The starting design was a 74-residue minibinder that laid two helices across a largely β-stranded surface of its target, a twin-arginine translocation signal domain-containing protein from Mycobacteriales. All structures here were generated by computer, and every effect on binding was predicted from them rather than measured.

Target sequence: MSARTRQHVLRTLAVAVAAATATVLSPTGEAAAAVRPGLYTSTTWSSGIILLQREGRVQNGELVLIGRYRIHPTRNGGYVDFFPSHRVIMNSDGRGGYEGPAFLGGLEVGRFTLTPR

Starting binder sequence: SELARRKRRTDARFERELKDLRAMVRKYKAELAAKGGKSQRLKSLILEALTQIIGLQYSRAKLMAEFDRALAAQ

Structure prediction before any mutation:
Amino acid sequence: MSARTRQHVLRTLAVAVAAATATVLSPTGEAAAAVRPGLYTSTTWSSGIILLQREGRVQNGELVLIGRYRIHPTRNGGYVDFFPSHRVIMNSDGRGGYEGPAFLGGLEVGRFTLTPR
Amino acid sequence: SELARRKRRTDARFERELKDLRAMVRKYKAELAAKGGKSQRLKSLILEALTQIIGLQYSRAKLMAEFDRALAAQ
Repeated sequence: MSARTRQHVLRTLAVAVAAATATVLSPTGEAAAAVRPGLYTSTTWSSGIILLQREGRVQNGELVLIGRYRIHPTRNGGYVDFFPSHRVIMNSDGRGGYEGPAFLGGLEVGRFTLTPR
Repeated sequence: SELARRKRRTDARFERELKDLRAMVRKYKAELAAKGGKSQRLKSLILEALTQIIGLQYSRAKLMAEFDRALAAQ
């Protein structure tokens, strides 16, 4: 109990949100809600400016842009590592898309969105 | 030969996107210099563009290695 308790302070925010969501939504049909398969426009932006857009596809648990990236499912979407120090969070936006921060070495450097096509 | 053509098209796409991102970095650096280095917005844009360049180079190396292994096995 105590070793797992030490690590849970930072993970408690994510787990608490997931637990609250599971409680409200009744968990029977709502396991981890991976990013939905389909066609998307992917957008990378910094300071409110669109830097880059690509057509993308989510299939077979991967985000497919020019490369392919394993999606690690979370309770509210998923994340990808474009490279080992660059993690991008994709939380459901409630409108069929996803959005979240992009990190470089733990520092938020931008945001990422998937907009359904 | 179809696999080799797909490799070539994929690599050309990486080159085009890298070229565009490098041009963005040059443009934003010039704009930042014109402001005496005093724009947090431009600094953030440069950092994210550089991050995208690193990501493309990383993906390019991995995907080209995958193509080369597949070509050697055919």

On the binder's first helix, Arg13 and Phe14 rested on target Ile66, Glu17 formed a salt bridge with target Arg54, and Met24 and Tyr28 covered target Leu51. The second helix ran from target Ser46 and Ile49, past Val109, His86 and Phe83, to Tyr69 and Arg68. Each mutant was built on and compared with the template, meaning the best design up to that point. Substitutions always refer to the binder.

The first mutant combined Thr51→Gln and Leu56→Met in the second helix, and it ranked worse. Thr51 had fitted against target Phe83 and His86, while Leu56 only grazed target Arg54 and Ile66. The mutant could not be placed reliably on the target, so its contacts were unknown, and neither substitution could be blamed alone.

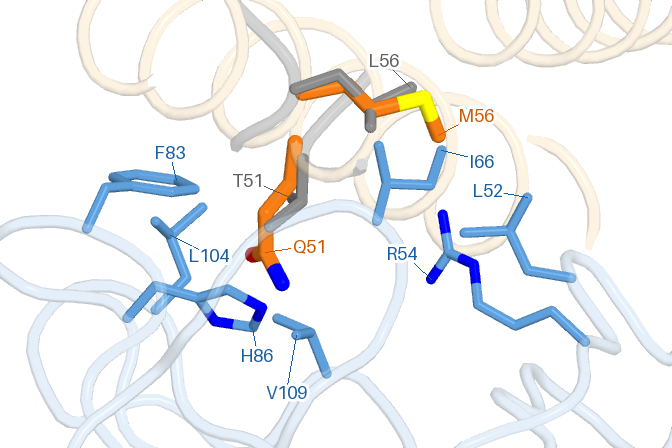
Thr51→Gln and Leu56→Met near target Arg54, Ile66, Phe83 and His86, with old side chains in gray, new ones in orange and target residues in blue. Only one of the repeated predictions is pictured each time, with dashes for its possible hydrogen bonds; the discussion ignores those that don't recur across predictions.

Ser59→Glu, further along the second helix, was predicted to strengthen binding. The serine had hydrogen-bonded to target Tyr69. Glutamate kept that bond, added one to the backbone of target Gly67, and lay against both residues. Its longer reach probably anchored the helix to this loop, outweighing the loss of the salt bridge between binder Glu66 and target Arg68. This mutant became the template.

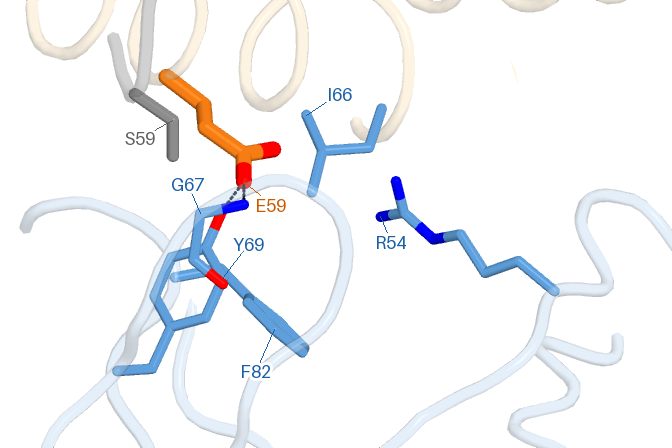
Ser59→Glu beside target Arg54, Gly67 and Tyr69.

With Leu45→Ile, early in the second helix, the modelled interaction got stronger. Leucine had touched target Ser46, Ser47 and Ile49, whereas isoleucine touched just the serines. Nearby, binder Ser44 regained a backbone hydrogen bond to target Ser46, and binder Glu48 settled back against target Thr44. Moving the side chain's branch point may have seated this end of the helix better, and the substitution was carried forward.

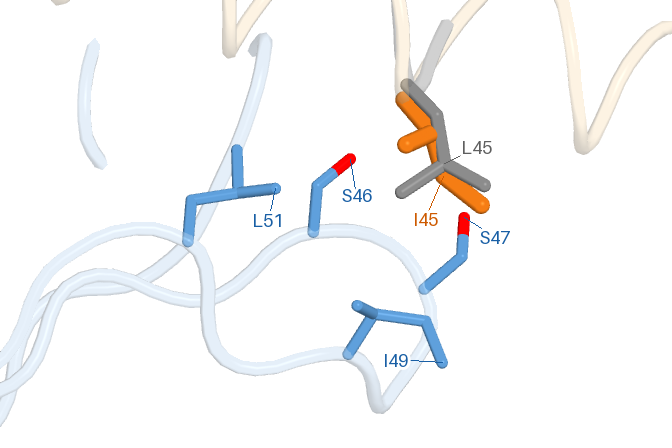
Leu45→Ile with target Ser46, Ser47 and Ile49.

Gln52→Val, in the middle of the second helix, ranked far better. Glutamine had contacted target Thr44 and hydrogen-bonded to target His86. Valine instead met target Leu52, and binder Glu59 gained a salt bridge with target Arg54. A buried amide must repay the cost of shedding water, so a compact hydrocarbon probably suited this leucine-bearing strand better, even at the price of a hydrogen bond. Val52 joined Glu59 and Ile45 in the template.

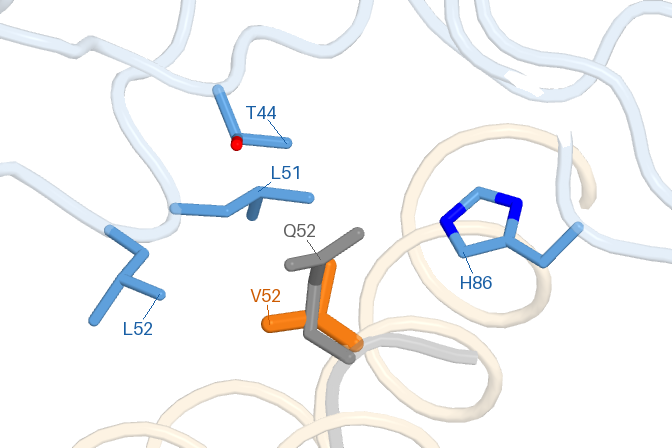
Gln52→Val among target Thr44, Leu51, Leu52 and His86.

In the first helix, Arg13→Gln left predicted binding about the same. Both side chains leaned on target Ile66, and glutamine removed a positive charge from the neighborhood of target Arg54. That repulsion may have cost little, as can happen when flexible charged groups are screened by water. The template kept Arg13.

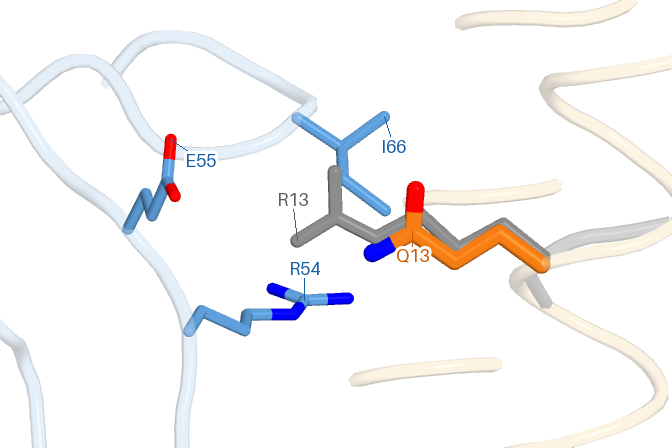
Arg13→Gln near target Arg54, Glu55 and Ile66.

Leu21→Arg, also in the first helix, was predicted to weaken binding. Leucine had lain against target Leu51, while arginine hydrogen-bonded to that residue's backbone and touched target Leu52. Binder Glu59 and Lys62 gained bonds to the target backbone, and binder Arg13 was no longer close to target Arg54, but the salt bridge from binder Glu17 to that arginine disappeared. Losing this bridge and the leucine pairing plausibly cost more than the new contacts returned.

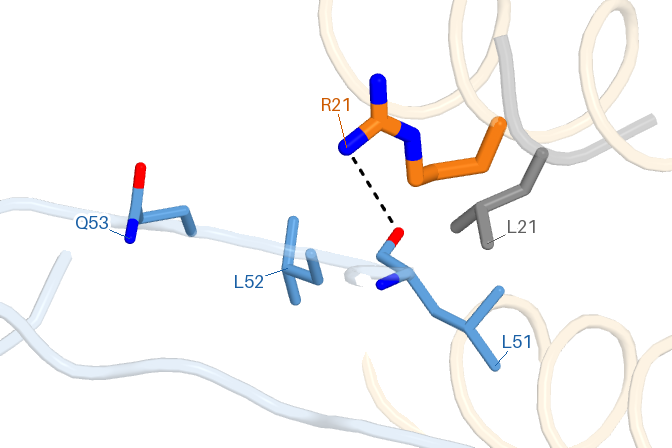
Leu21→Arg alongside target Leu51, Leu52 and Gln53.

The modelled interaction got weaker with Leu56→His in the second helix. Leucine had only brushed target Leu52 and Arg54, and histidine made a hydrogen bond to the latter. However, binder Leu21 and Ala49 came away from target Leu51, and binder Val52 from target Leu52. Accommodating the rigid polar ring seemed to disturb the hydrophobic packing around it, so Leu56 stayed.

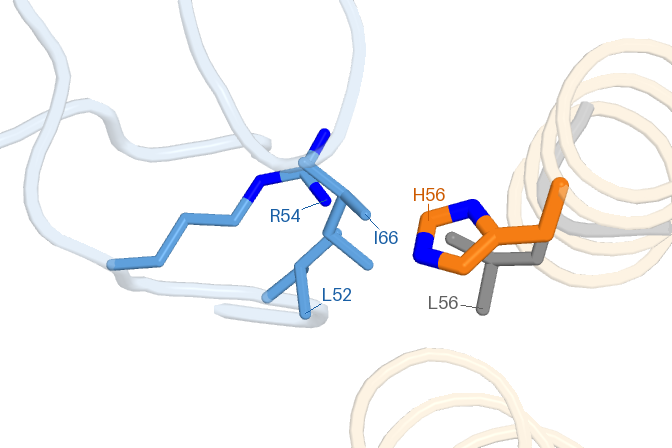
Leu56→His with target Leu52, Arg54 and Ile66.

Leu47→Val made no appreciable difference to the ranking. From the second helix, leucine had rested on target Val109, which the shorter valine scarcely reached. Close contact from this position apparently contributed little, and the template was left as it was.

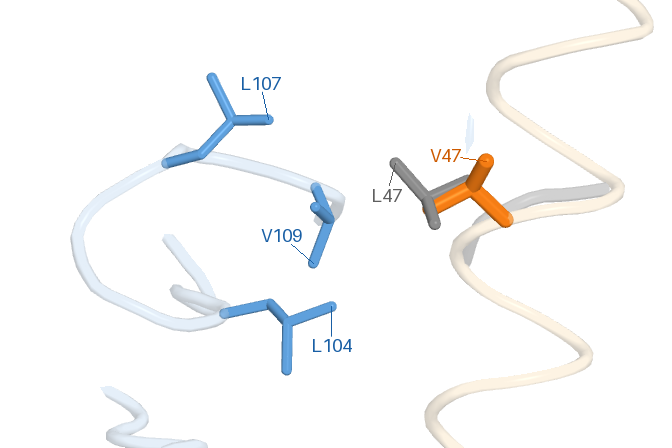
Leu47→Val facing target Leu104, Leu107 and Val109.

A mutant pairing Arg41→Asn with Leu47→Val ranked far worse. Near the start of the second helix, Arg41 had touched target Ser47 and hydrogen-bonded to its backbone. Asparagine kept the contact without the bond, while Val47 lay against target Val109. Because Leu47→Val alone had been neutral, the result pointed to Asn41 or to the combination, although the modest contact changes did not explain so large a drop.

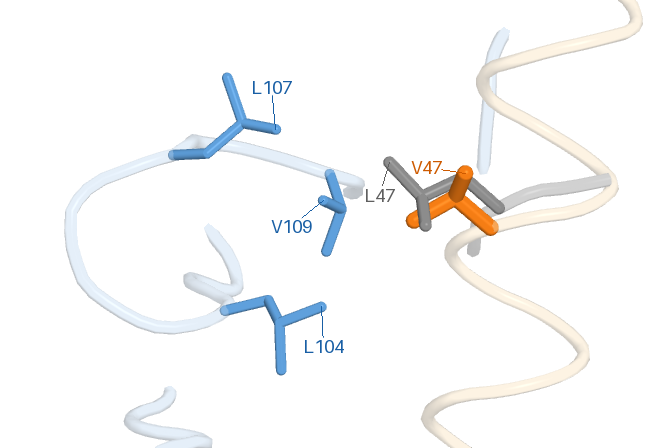
Leu47→Val in the mutant also carrying Arg41→Asn, with target Leu104, Leu107 and Val109.

Glu59→Val was predicted to weaken binding greatly. In the template, this glutamate tied together target Arg54, the Gly67 backbone and Tyr69 through a salt bridge and hydrogen bonds. Valine merely touched the tyrosine, and binder Val52 also lost its contact with target Leu52. This polar part of the target appeared to need a side chain able to accept hydrogen bonds, which a hydrocarbon cannot do.

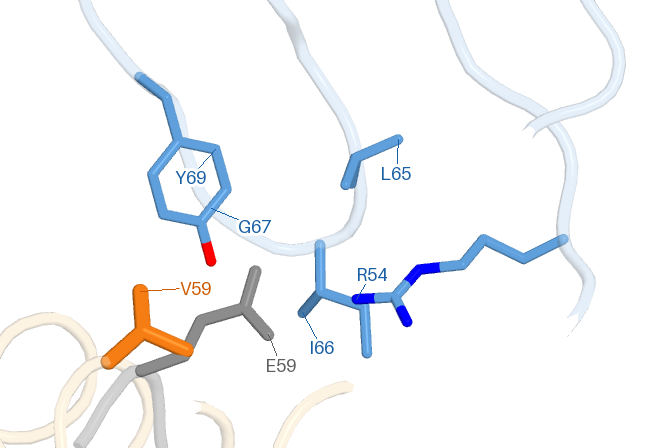
Glu59→Val near target Arg54, Ile66, Gly67 and Tyr69.

With Glu17→Ala in the first helix, the modelled interaction became much weaker. Glutamate had lain across target Leu52 and paired with target Arg54. The mutant bound in a different modelled orientation, leaving alanine in faint contact with target Leu104 and Leu107. This suggested that Glu17 helped to fix where the whole binder sat.

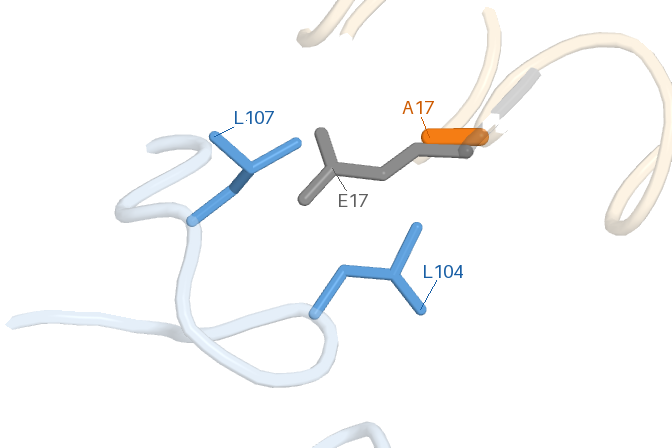
Glu17→Ala near target Leu104 and Leu107, with the old binder laid onto the new pose.

Tyr58→Phe, in the second helix, ranked about level with the template and was not carried forward. Tyrosine had covered target Phe83 and Pro84, and phenylalanine retained only the contact with Phe83. The ring-to-ring packing was probably the useful part, with the hydroxyl group dispensable.

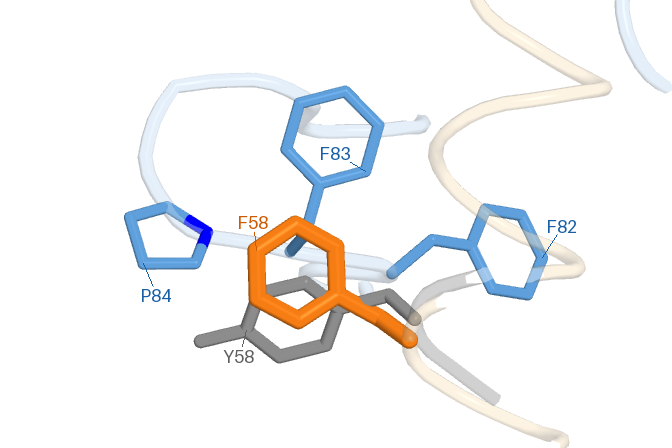
Tyr58→Phe beside target Phe82, Phe83 and Pro84.

Glu17→Met ranked far worse. The contacts with target Leu52 and Arg54 gave way to a different pose, in which methionine sat against target Leu104 and Leu107. Methionine has roughly the reach of glutamate without its charge. Taken with the alanine mutant, this implied that the carboxylate mattered here and that length could not replace it.

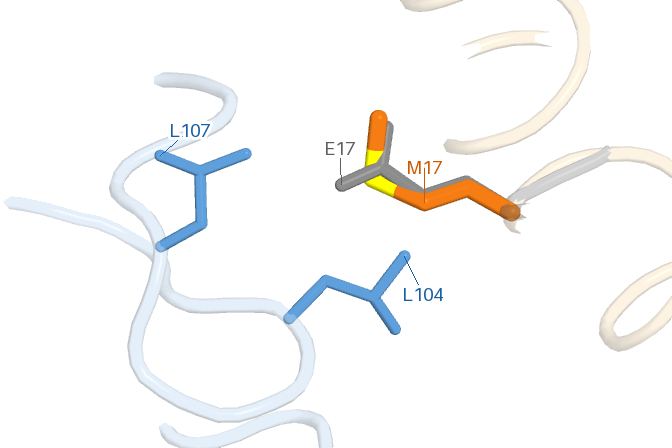
Glu17→Met with target Leu104 and Leu107, the old binder superimposed on the new pose.

Predicted binding was essentially unchanged by Arg41→Gln, and the template kept its arginine. Glutamine lost the hydrogen bond to the backbone of target Ser47 and hardly touched that residue, while binder Arg13 no longer lay near target Arg54. The bond therefore seemed dispensable, making its loss an unlikely sole cause of the earlier result with Asn41. Asparagine's shorter reach or lower helix propensity may have mattered there.

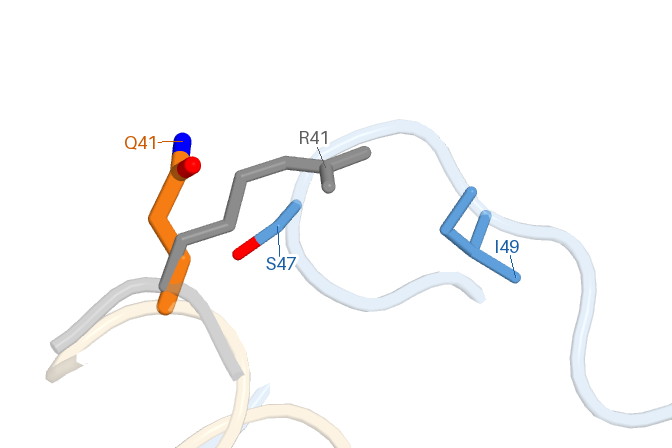
Arg41→Gln next to target Ser47 and Ile49.

Together, Tyr58→Gln and Glu59→Ala made the modelled interaction far weaker. They removed both the ring that had covered target Phe83 and Pro84 and the carboxylate that had engaged target Arg54, Gly67 and Tyr69. No trustworthy arrangement of the complex emerged. The outcome agreed with the earlier cost of replacing Glu59, but the share due to each substitution remained unknown.

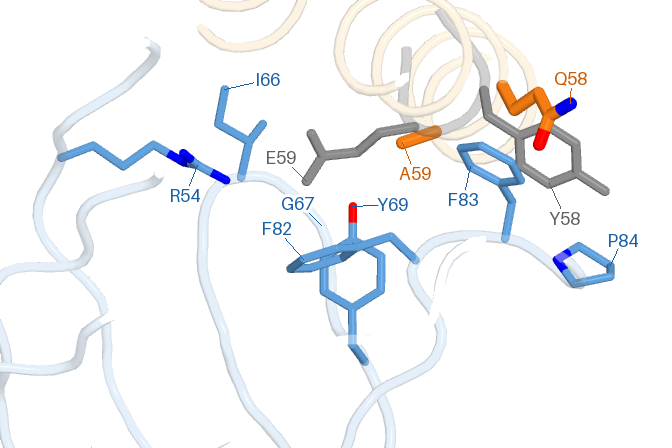
Tyr58→Gln and Glu59→Ala with target Arg54, Gly67, Tyr69, Phe83 and Pro84.

Glu48→Gly and Leu63→Val, both in the second helix, were jointly predicted to strengthen binding. Glu48 had hydrogen-bonded to target Ser46 and the Gly110 backbone while lying against target Val109. Glycine only skimmed target Leu51 and Val109, and Val63 kept the leucine's contact with target Ile66. Binder Ile45, Thr51 and Val52 gained contacts with target Ile49, Val109 and Leu51, respectively, though binder Ala49 left that leucine. Removing a charge from partly hydrophobic surroundings may have helped, but neither substitution was tested alone. Both entered the template.

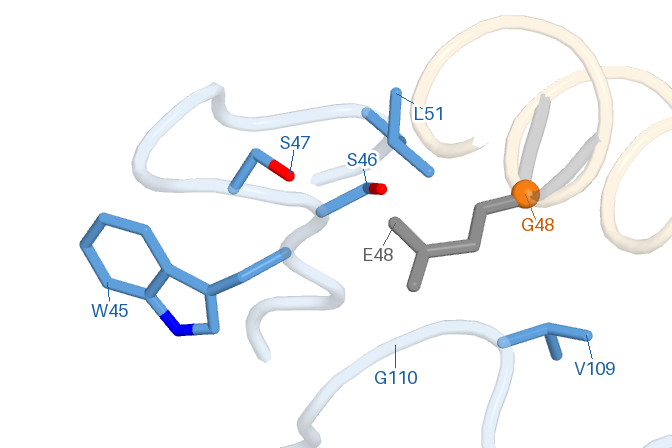
Glu48→Gly among target Ser46, Leu51, Val109 and Gly110.

Back in the first helix, Phe14→Leu left the ranking about where it was. Leucine rested on target Ile66 just as phenylalanine had, and binder Glu59 picked up a contact with the same residue. An aliphatic side chain seemed to cover this spot as well as an aromatic one. Phe14 remained in the template.

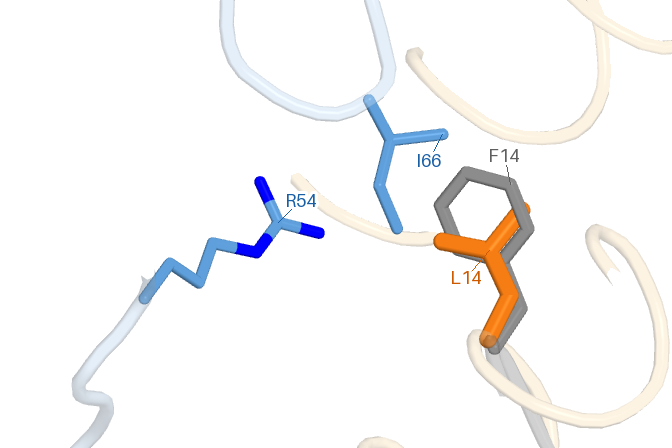
Phe14→Leu beside target Arg54 and Ile66.

Thr51→Lys was predicted to weaken binding sharply. Threonine had nestled among target Phe83, His86, Leu104 and Val109, of which lysine reached only Val109. A long, charged side chain was probably a poor match for this mostly nonpolar hollow. The earlier mutant containing Gln51 was consistent with a preference for something compact, though it had carried a second substitution.

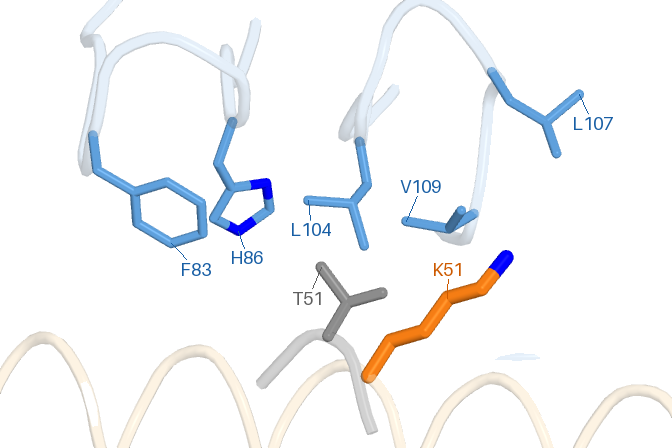
Thr51→Lys with target Phe83, His86, Leu104 and Val109.

With Phe14→Val and Gly48→Phe, the modelled interaction stayed about as strong, and the template was retained. Valine maintained the contact with target Ile66. The new ring spread over a broad target patch including Thr44, Trp45, Leu51, His86 and Val109. Meanwhile, binder Ser44 lost its backbone hydrogen bond to target Ser46, and binder Ile45 and Thr51 parted from target Ile49 and Val109. Gains and losses may have cancelled, though the two substitutions could not be separated. The model evidently had room for a large residue at binder position 48.

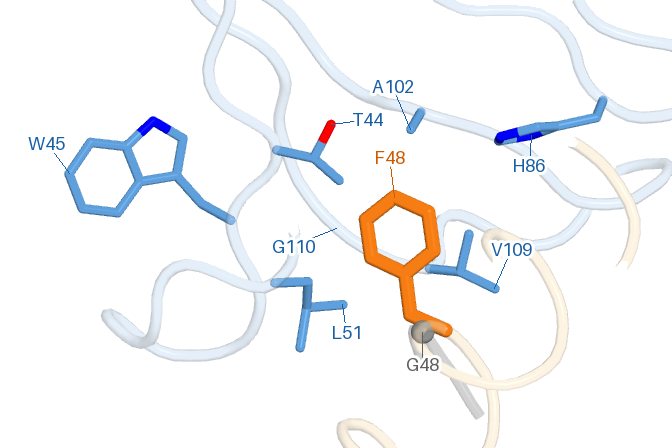
Gly48→Phe among target Thr44, Trp45, Leu51, His86 and Val109.

The best design of the series carried Leu45→Ile, Glu48→Gly, Gln52→Val, Ser59→Glu and Leu63→Val. It ranked far better than the starting design, and its interface was predicted with confidence.

Final binder sequence: SELARRKRRTDARFERELKDLRAMVRKYKAELAAKGGKSQRLKSIILGALTVIIGLQYERAKVMAEFDRALAAQ

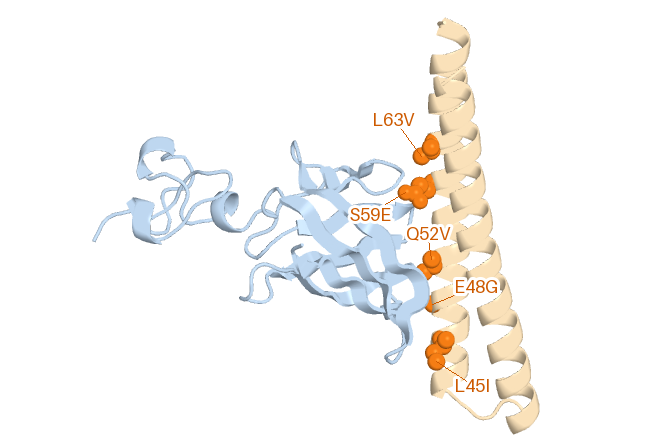
The whole final complex, with the target in pale blue, the binder in pale orange and side chains that differ from the start as orange spheres.

Overall, the predictions favored a binder with glutamates at positions 17 and 59, one on each helix. Both paired with target Arg54, and Glu59 also bonded to the target's Gly67 backbone and Tyr69. Beside these polar anchors they favored nonpolar packing, with binder Leu21 and Val52 on target Leu51 and Leu52, and binder Ile45 against target Ser46, Ser47 and Ile49. Around target Phe83, the preferred arrangement was a compact threonine at binder position 51 and an aromatic ring, tyrosine or phenylalanine, at 58.

Other binder positions allowed more freedom. Position 13 accepted glutamine, 14 and 47 accepted smaller hydrophobic residues, and 41 accepted glutamine, although asparagine there ranked far worse alongside Val47. An uncharged residue at 48 with valine at 63 was favored as a combination. The changes to avoid, according to the predictions, were removing either anchoring carboxylate, placing long positive side chains at 21 or 51, and putting histidine at 56. On this surface, an added hydrogen bond did not improve the ranking when it came at the expense of the hydrophobic packing on target Leu51 and Leu52.